# Minibinder design review: a MarR family regulator

The target is a DNA-binding MarR family transcriptional regulator from Luteimicrobium subarcticum.

Target sequence: MQDAVERTDVSSAPPVASAVAAARLARTVHRVDTLLDDRFRMVTHGGLTRRHWQLLTVLVDGVSDAETTTGVLRGYEPELADLVRRGWVVEDAGLRVTVEGSARYQEAIDEVVASREAAVDGIGADELAVAVDVLRRIAANLEK

Starting binder sequence: EEPRLRLSDYSVPEFGLAIRRIARREGRSVREALRRFRRSVGPADADLIDRLYRNEEFLRFLLENA

Predicted complex (target, then binder):
């Protein structure tokens, strides 16, 4: 109160206000990320991660040659092995999604899309674009 | 009603997002949607599509936005 000038001084001291905002951001980001992960596992027939989904998307929607595709998927070897074991992907002169793999991907895509649409229901495209841009800028600061 | 894709107005990521949206709405794969769009444009744009979407940048876009 009487320290309103001092409290004003405190409110004009960006490091404290920024630290509080960053803590709130961190908690909120963690909660959203956890909820999105939980929902992803729920709508994709158990055992599939986002990395499995990324791999399938590249194989189903990509139009590049085998060498380029293999290069982009470097680091996804455990997920690839799992998809091969499931019979969803075969490794013949290149990576190919099987009929079963394609069917399973198509079954999941509608649920993934619906889940993502539900997550942003009532939020405008401009608002989402600003949020993504802000998070991108924060990530850049943290990588300095 | 539906967004019309204009290659000159889009970066590869923006075009990829638009074509995925159209593919989803029409019940097609991105590959099928690209093929149909490619047939609807002139030869210069079709050739540009062929060059842009056979490269690593497009695959990384798919990976990052899956």

All structures and binding outcomes here are computational predictions, and none has been measured.

## 1. Leucine 34 to valine and asparagine 55 to serine

Binder Leu34, in helix 2, has no stable contact with the target, and loop residue Asn55 only brushes target Ser64 and Thr68. Changing them to valine and serine is worth a look, because it greatly improves predicted binding. This variant becomes the current lead.

Val34 makes no lasting contact either, and Ser55 just grazes target Ser64. Nearby, binder Tyr53 gains a hydrogen bond to the backbone of target Asp61, and binder Glu56 settles against target Thr68, while some packing elsewhere is lost. The smaller side chains may let their neighbors seat better, but neither mutation can be credited alone.

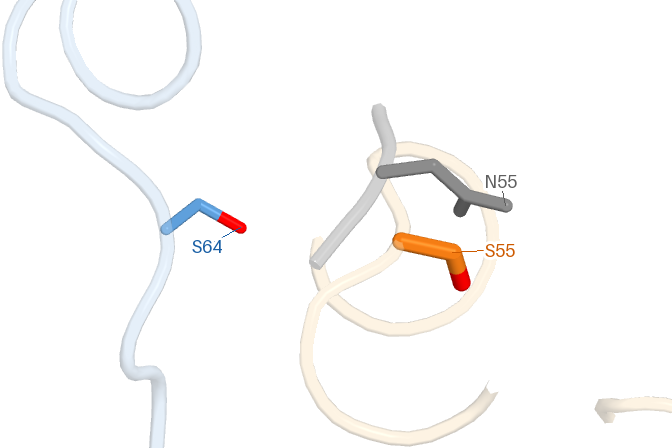
Asparagine 55 to serine beside target Ser64, with the old side chain gray, the new one orange and the target blue. Each close-up shows one of several predicted models, with close polar atoms joined by dashes; the text counts only contacts that most of the models share.

## 2. Leucine 59 to isoleucine and leucine 63 to glutamate

In binder helix 4, Leu59 rests against target Val58, Gly62, Thr68, Thr69 and Val72. Binder Leu63 meets target Gln54, Val58, Val72 and Tyr76, and its backbone hydrogen-bonds to that glutamine. With isoleucine and glutamate in their places, the binder is predicted to bind far less strongly. The current lead stands.

The variant cannot be placed reliably on the target. A charge entering a largely nonpolar patch is a plausible cause, although the isoleucine may also contribute.

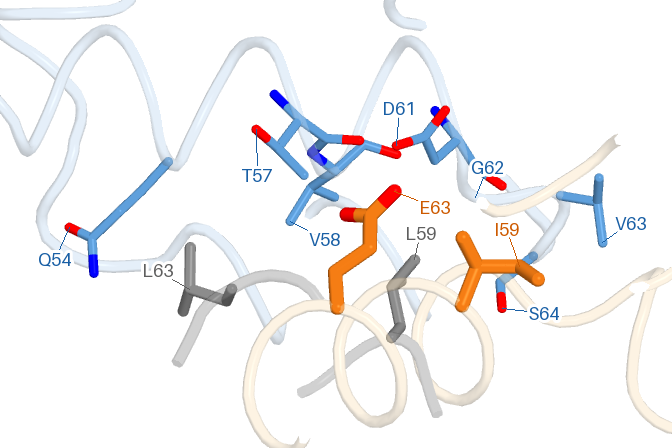
Leucine 59 to isoleucine and leucine 63 to glutamate, overlaid on the earlier pose, with target Gln54, Thr57, Val58 and Asp61 through Ser64.

## 3. Tyrosine 53 to leucine and glutamate 56 to phenylalanine

Binder Tyr53, in helix 3, hydrogen-bonds to the backbone of target Asp61 and leans on target Val63. Binder Glu56, in helix 4, touches target Thr68. Here is what leucine and phenylalanine do at these positions: they lower predicted affinity. Neither is kept.

Leu53 only skims target Val63 and Ser64, while Phe56 spreads over target Thr68, Gly71 and Val72. Binder Arg24 and Arg60 lose their packing. The added aromatic contact apparently fails to repay these losses and the missing tyrosine hydrogen bond.

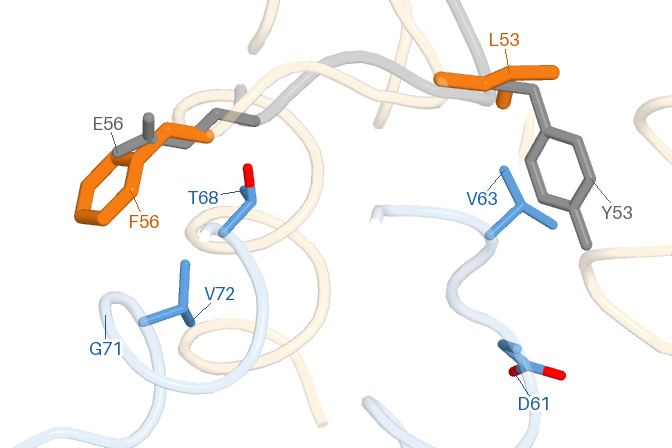
Tyrosine 53 to leucine and glutamate 56 to phenylalanine, with target Asp61, Val63, Thr68, Gly71 and Val72.

## 4. Serine 29 to threonine

Binder Ser29 lies in the loop before helix 2, without a persistent target contact. It would seem that threonine here leaves predicted affinity higher, and the mutation joins the current lead.

Thr29 lightly touches target Asp61 and Gln106. Binder Val30 gains a backbone hydrogen bond to target Asp61, binder Arg31 gains a bond to the backbone of target Leu59, and binder Leu62 meets target Thr57. The beta-branched threonine may steady the loop and so position the residues that follow.

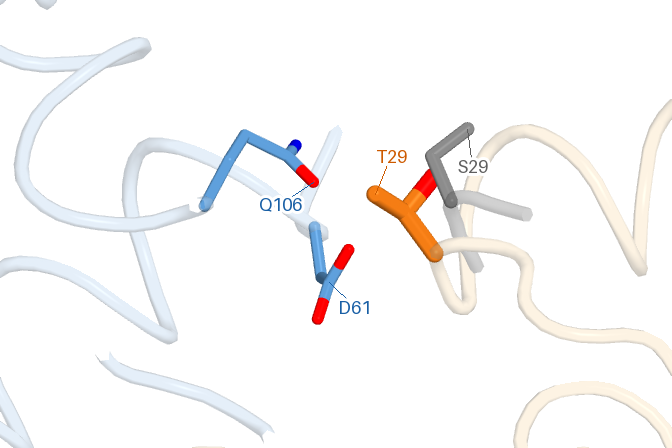
Serine 29 to threonine, with target Asp61 and Gln106.

## 5. Arginine 24 to methionine and leucine 63 to tyrosine

Binder Arg24, in helix 1, lies against target Val113, and binder Leu63 sits among target Gln54, Val58, Val72 and Tyr76. Grafting methionine and tyrosine onto the current lead at these sites loosens its modelled grip. Both are set aside.

Met24 still touches target Val113. Tyr63 keeps the leucine's neighbors and hydrogen-bonds to target Tyr76, but loses the backbone bond to target Gln54. Binder Arg31, Leu59 and Leu62 also shift their contacts, suggesting that the ring is too bulky, though the methionine could share responsibility.

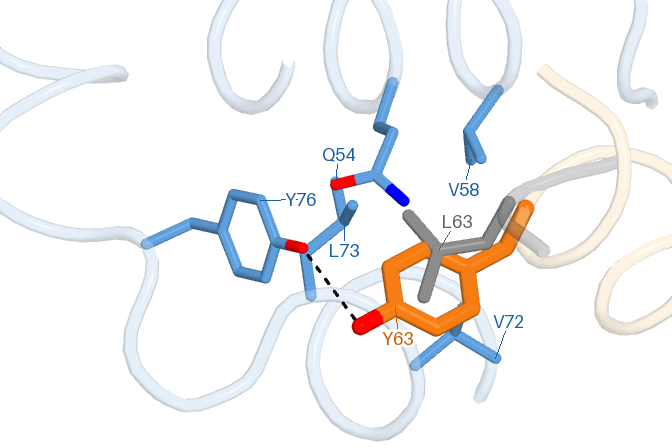
Leucine 63 to tyrosine, with target Gln54, Val58, Val72, Leu73 and Tyr76.

## 6. Isoleucine 22 to valine and valine 41 to alanine

Neither binder Ile22, in helix 1, nor loop residue Val41 holds a target contact. Trimming them to valine and alanine is worth a look, because it hardly moves predicted binding. The current lead is unchanged.

The replacements also stay off the interface, and the modelled fold seems to tolerate the lost bulk.

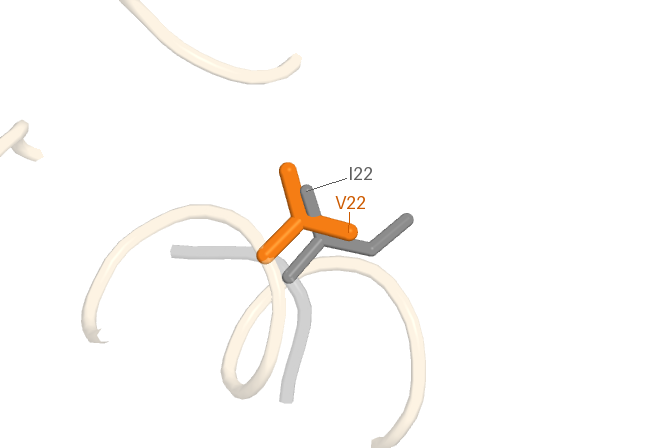
Isoleucine 22 to valine, with no target residue near enough to draw.

## 7. Arginine 54 to asparagine and glutamate 56 to asparagine

Binder Arg54, in helix 3, rests on target Val63 and bonds through its backbone to target Ser64. Binder Glu56 lies along target Thr68 and Val72. If both become asparagine, the binder is expected to bind less strongly, so the pair is dropped.

Both asparagines make only glancing contact, and the bond to target Ser64 disappears. Asparagine probably lacks the reach of the longer side chains, whose methylene groups can cover nonpolar surface.

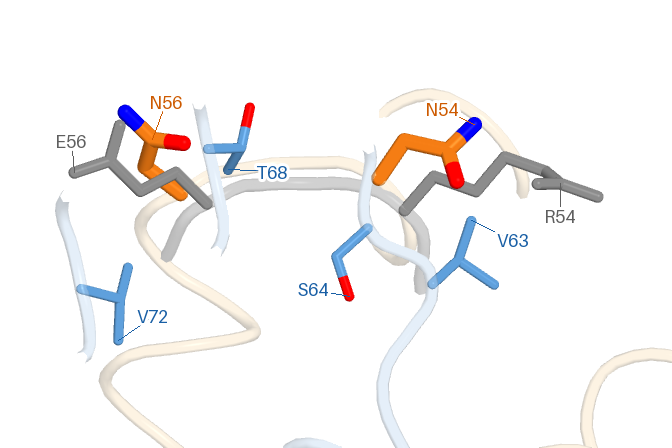
Arginine 54 and glutamate 56 each to asparagine, with target Val63, Ser64, Thr68 and Val72.

## 8. Threonine 29 to aspartate and arginine 31 to glutamate

Binder Thr29 grazes target Asp61 and Gln106. Binder Arg31, in helix 2, hydrogen-bonds to the backbone of target Leu59, Val60 and Gly62, while its own backbone bonds to target Asp61. Here is what aspartate and glutamate do: they sharply lower predicted affinity. Neither is carried forward.

Asp29 has no stable contact, and Glu31 merely rests on target Val63. All the arginine's hydrogen bonds vanish, as does that of binder Val30. Glutamate's side chain cannot donate to backbone carbonyls, and both new acids may be repelled by target Asp61.

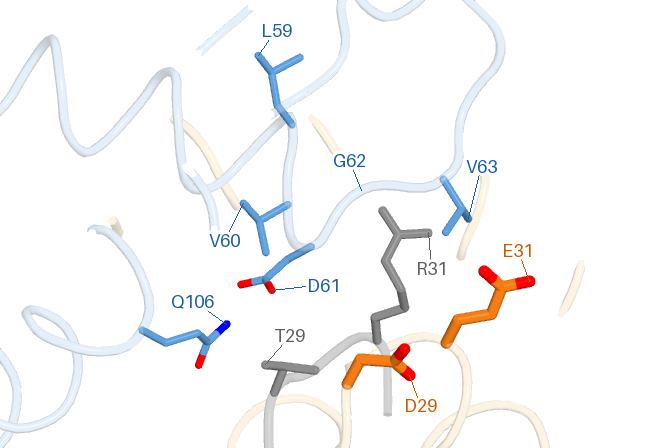
Threonine 29 to aspartate and arginine 31 to glutamate, with target Leu59 through Val63 and Gln106.

## 9. Asparagine 65 to serine and alanine 66 to isoleucine

Binder Asn65 ends helix 4, just within reach of target Arg116. The terminal Ala66 bonds to that arginine through its backbone and nestles against target Gln54 and Thr57. It would seem that serine and isoleucine leave computed affinity much lower. The current lead stays.

Ser65 takes over the bond to target Arg116. Ile66 adds packing with target Phe40 and Trp53 and a backbone bond to target Arg50. Farther away, however, binder Val30 and Arg31 lose bonds to target Asp61 and Leu59, respectively. A larger terminus may shift the whole binder, so that local gains come at a distant cost.

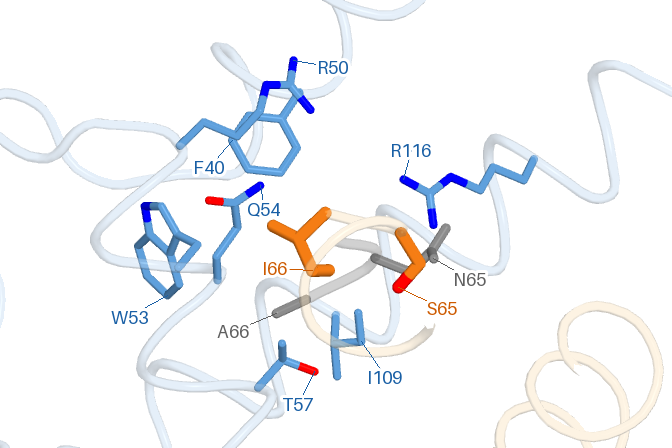
Asparagine 65 to serine and alanine 66 to isoleucine, with the old binder overlaid on the new pose near target Phe40, Arg50, Trp53, Gln54, Thr57 and Arg116.

## 10. Arginine 31 to phenylalanine and leucine 62 to valine

Binder Arg31 bonds to the target stretch from Leu59 to Gly62, and binder Leu62, in helix 4, contacts target Thr57, Val58 and Asp61. Grafting in phenylalanine and valine greatly loosens the current lead's predicted grip, and both are discarded.

Phe31 lies against target Asp61 and Val63 without hydrogen bonds. Val62 retains target Thr57 and Val58 but no longer reaches Asp61. As in trial 8, losing the arginine's donor groups is a likely cause, although neither trial isolates it.

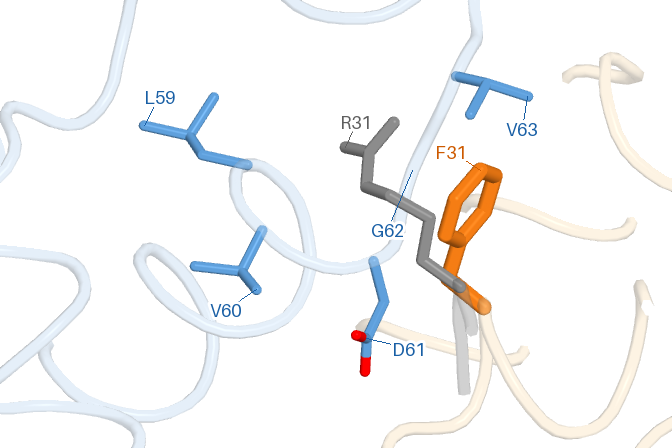
Arginine 31 to phenylalanine, with target Leu59 through Val63.

## 11. Arginine 35 to glutamate

Binder Arg35, in helix 2, has no regular partner on the target. Reversing its charge with glutamate is worth a look, because predicted binding stays about the same. The current lead keeps arginine.

Glu35 finds no partner either, which probably explains why charge matters little here.

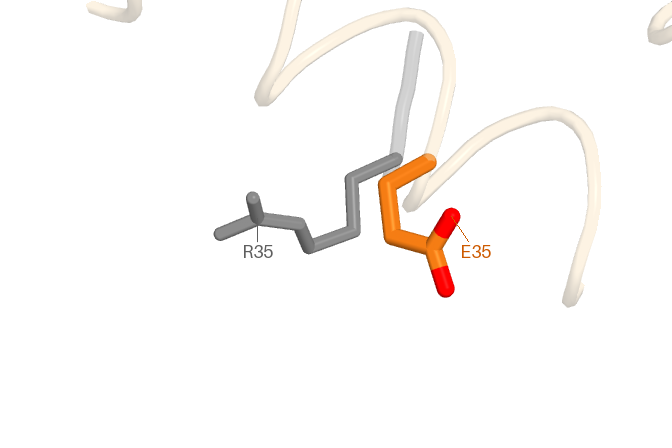
Arginine 35 to glutamate, with no target residue close enough to show.

## 12. Arginine 20 to serine

Binder Arg20, in helix 1, sits near the like charge of target Arg116. If it becomes serine, the binder is predicted to bind about as strongly. The mutation is not adopted.

Ser20 makes no stable contact, while binder Leu59 loses target Ser64 and binder Leu62 loses target Thr57. The repulsion may be weak, or its relief may be offset by the lost packing.

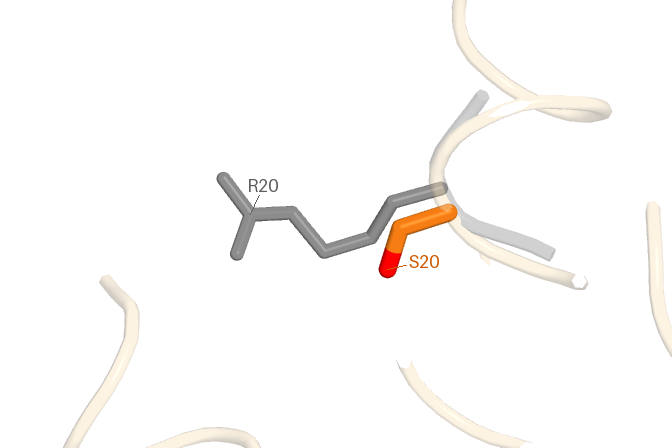
Arginine 20 to serine, with no target residue within drawing range.

## 13. Leucine 63 to asparagine

Binder Leu63 covers target Val58, Val72 and Tyr76, and both touches and hydrogen-bonds to target Gln54. Here is what asparagine alone does: it lowers predicted affinity drastically. Leucine stays.

No dependable bound arrangement emerges. Asparagine is close to leucine in size but polar, so this patch appears to need a hydrophobic partner. With the glutamate and tyrosine variants, this points to a medium-sized aliphatic side chain.

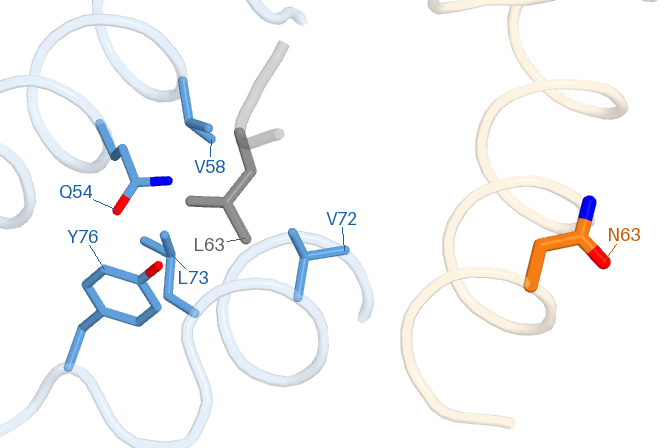
Leucine 63 to asparagine, overlaid on the earlier pose, with target Gln54, Val58, Val72, Leu73 and Tyr76.

## 14. Leucine 59 to isoleucine

Binder Leu59 fits among target Gly62, Ser64, Thr68, Thr69 and Val72. It would seem that isoleucine leaves modelled affinity lower, so the current lead holds.

Ile59 misses both target threonines, and binder Leu62 loses target Thr57. Since the two isomers are similarly hydrophobic, shape is the likely cause. The drop is milder than in trial 2, implying that the glutamate there adds its own penalty.

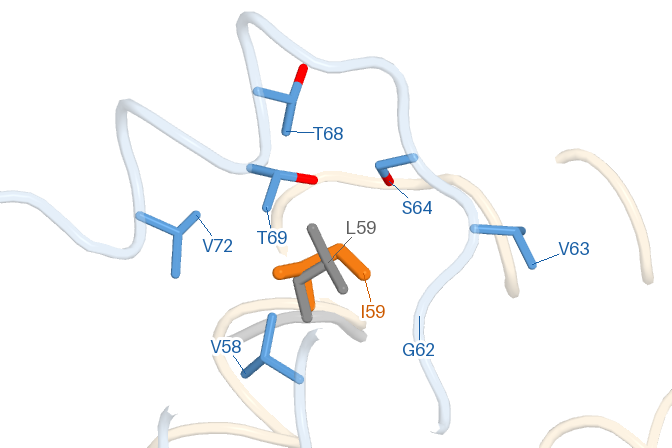
Leucine 59 to isoleucine, with target Val58, Gly62 through Ser64, Thr68, Thr69 and Val72.

## 15. Arginine 24 to valine and arginine 60 to threonine

Binder Arg24 leans on target Val113, and binder Arg60, in helix 4, on target Val72. Grafting valine and threonine onto the current lead weakens its predicted hold. Neither is retained.

Val24 loses steady contact and Thr60 scarcely reaches target Val72, while binder Arg31 and Leu59 shed some contacts. The arginines probably serve as long packing surfaces that short, branched residues cannot replace, though their separate shares are unknown.

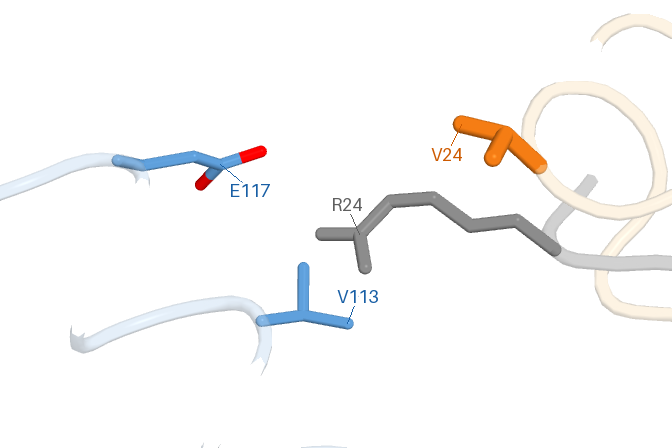
Arginine 24 to valine, with target Val113 and Glu117.

## 16. Tyrosine 10 to methionine and arginine 54 to glutamine

Binder Tyr10 occupies a loop off the interface, while binder Arg54 touches target Val63 and bonds through its backbone to target Ser64. Changing them to methionine and glutamine is worth a look, because it improves predicted binding. Both enter the current lead.

Met10 has no lasting target contact. Gln54 preserves both of the arginine's interactions, unlike the shorter asparagine in trial 7, and binder Leu63 loses touch with target Val72. These contacts do not explain the gain, which could come from either mutation.

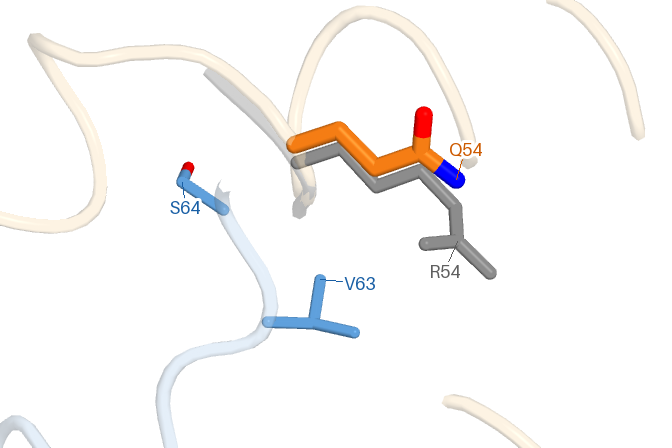
Arginine 54 to glutamine, with target Val63 and Ser64.

## 17. Serine 8 to glutamine

Binder Ser8 is a loop residue without a stable target contact. If it becomes glutamine, the binder is expected to bind about as strongly, and the current lead is retained.

Gln8 also stays clear of the target, consistent with a position that contributes little to the interface.

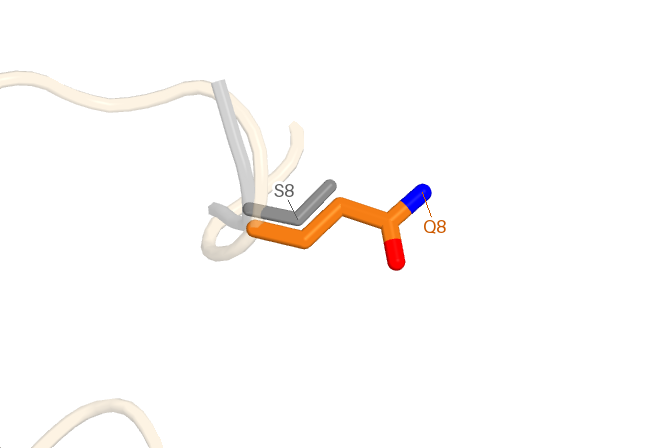
Serine 8 to glutamine, with no target residue near enough to appear.

## The resulting design and what the target wants

The best design comes from trial 16 and is predicted to bind far better than the start, with a confidently modelled interface. It carries tyrosine 10 to methionine, serine 29 to threonine, leucine 34 to valine, arginine 54 to glutamine and asparagine 55 to serine.

Final binder sequence: EEPRLRLSDMSVPEFGLAIRRIARREGRTVREAVRRFRRSVGPADADLIDRLYQSEEFLRFLLENA

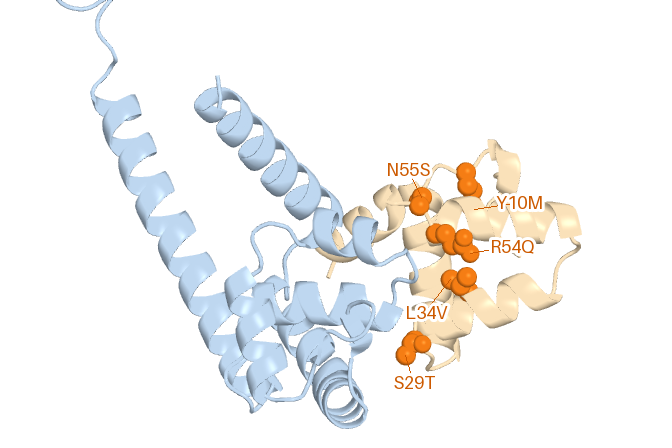
The whole final complex, with the target pale blue, the binder pale orange and side chains that differ from the start as orange spheres.

The predictions favor a leucine face on binder helix 4, with Leu59 against target Thr68, Thr69 and Val72, and Leu63 against target Gln54, Val58 and Tyr76. Single mutations support both choices. Paired mutations also suggest keeping binder Leu62 and a small terminal Ala66.

Around the target stretch from Leu59 to Ser64, they favor hydrogen bonding from binder Arg31 and Tyr53 and the backbone of Val30, with Thr29 alongside. Longer side chains appear preferable at binder positions 24, 54, 56 and 60, where they reach target valines.

The models argue against polar or bulky residues at binder position 63, isoleucine at 59, acids at 29 and 31 together, and extra packing bought at the cost of existing hydrogen bonds. The mutations tried at 8, 20, 22, 35 and 41 make little difference. Every predicted gain leaves the central contact residues in place and alters positions at the edge of the interface or beyond it.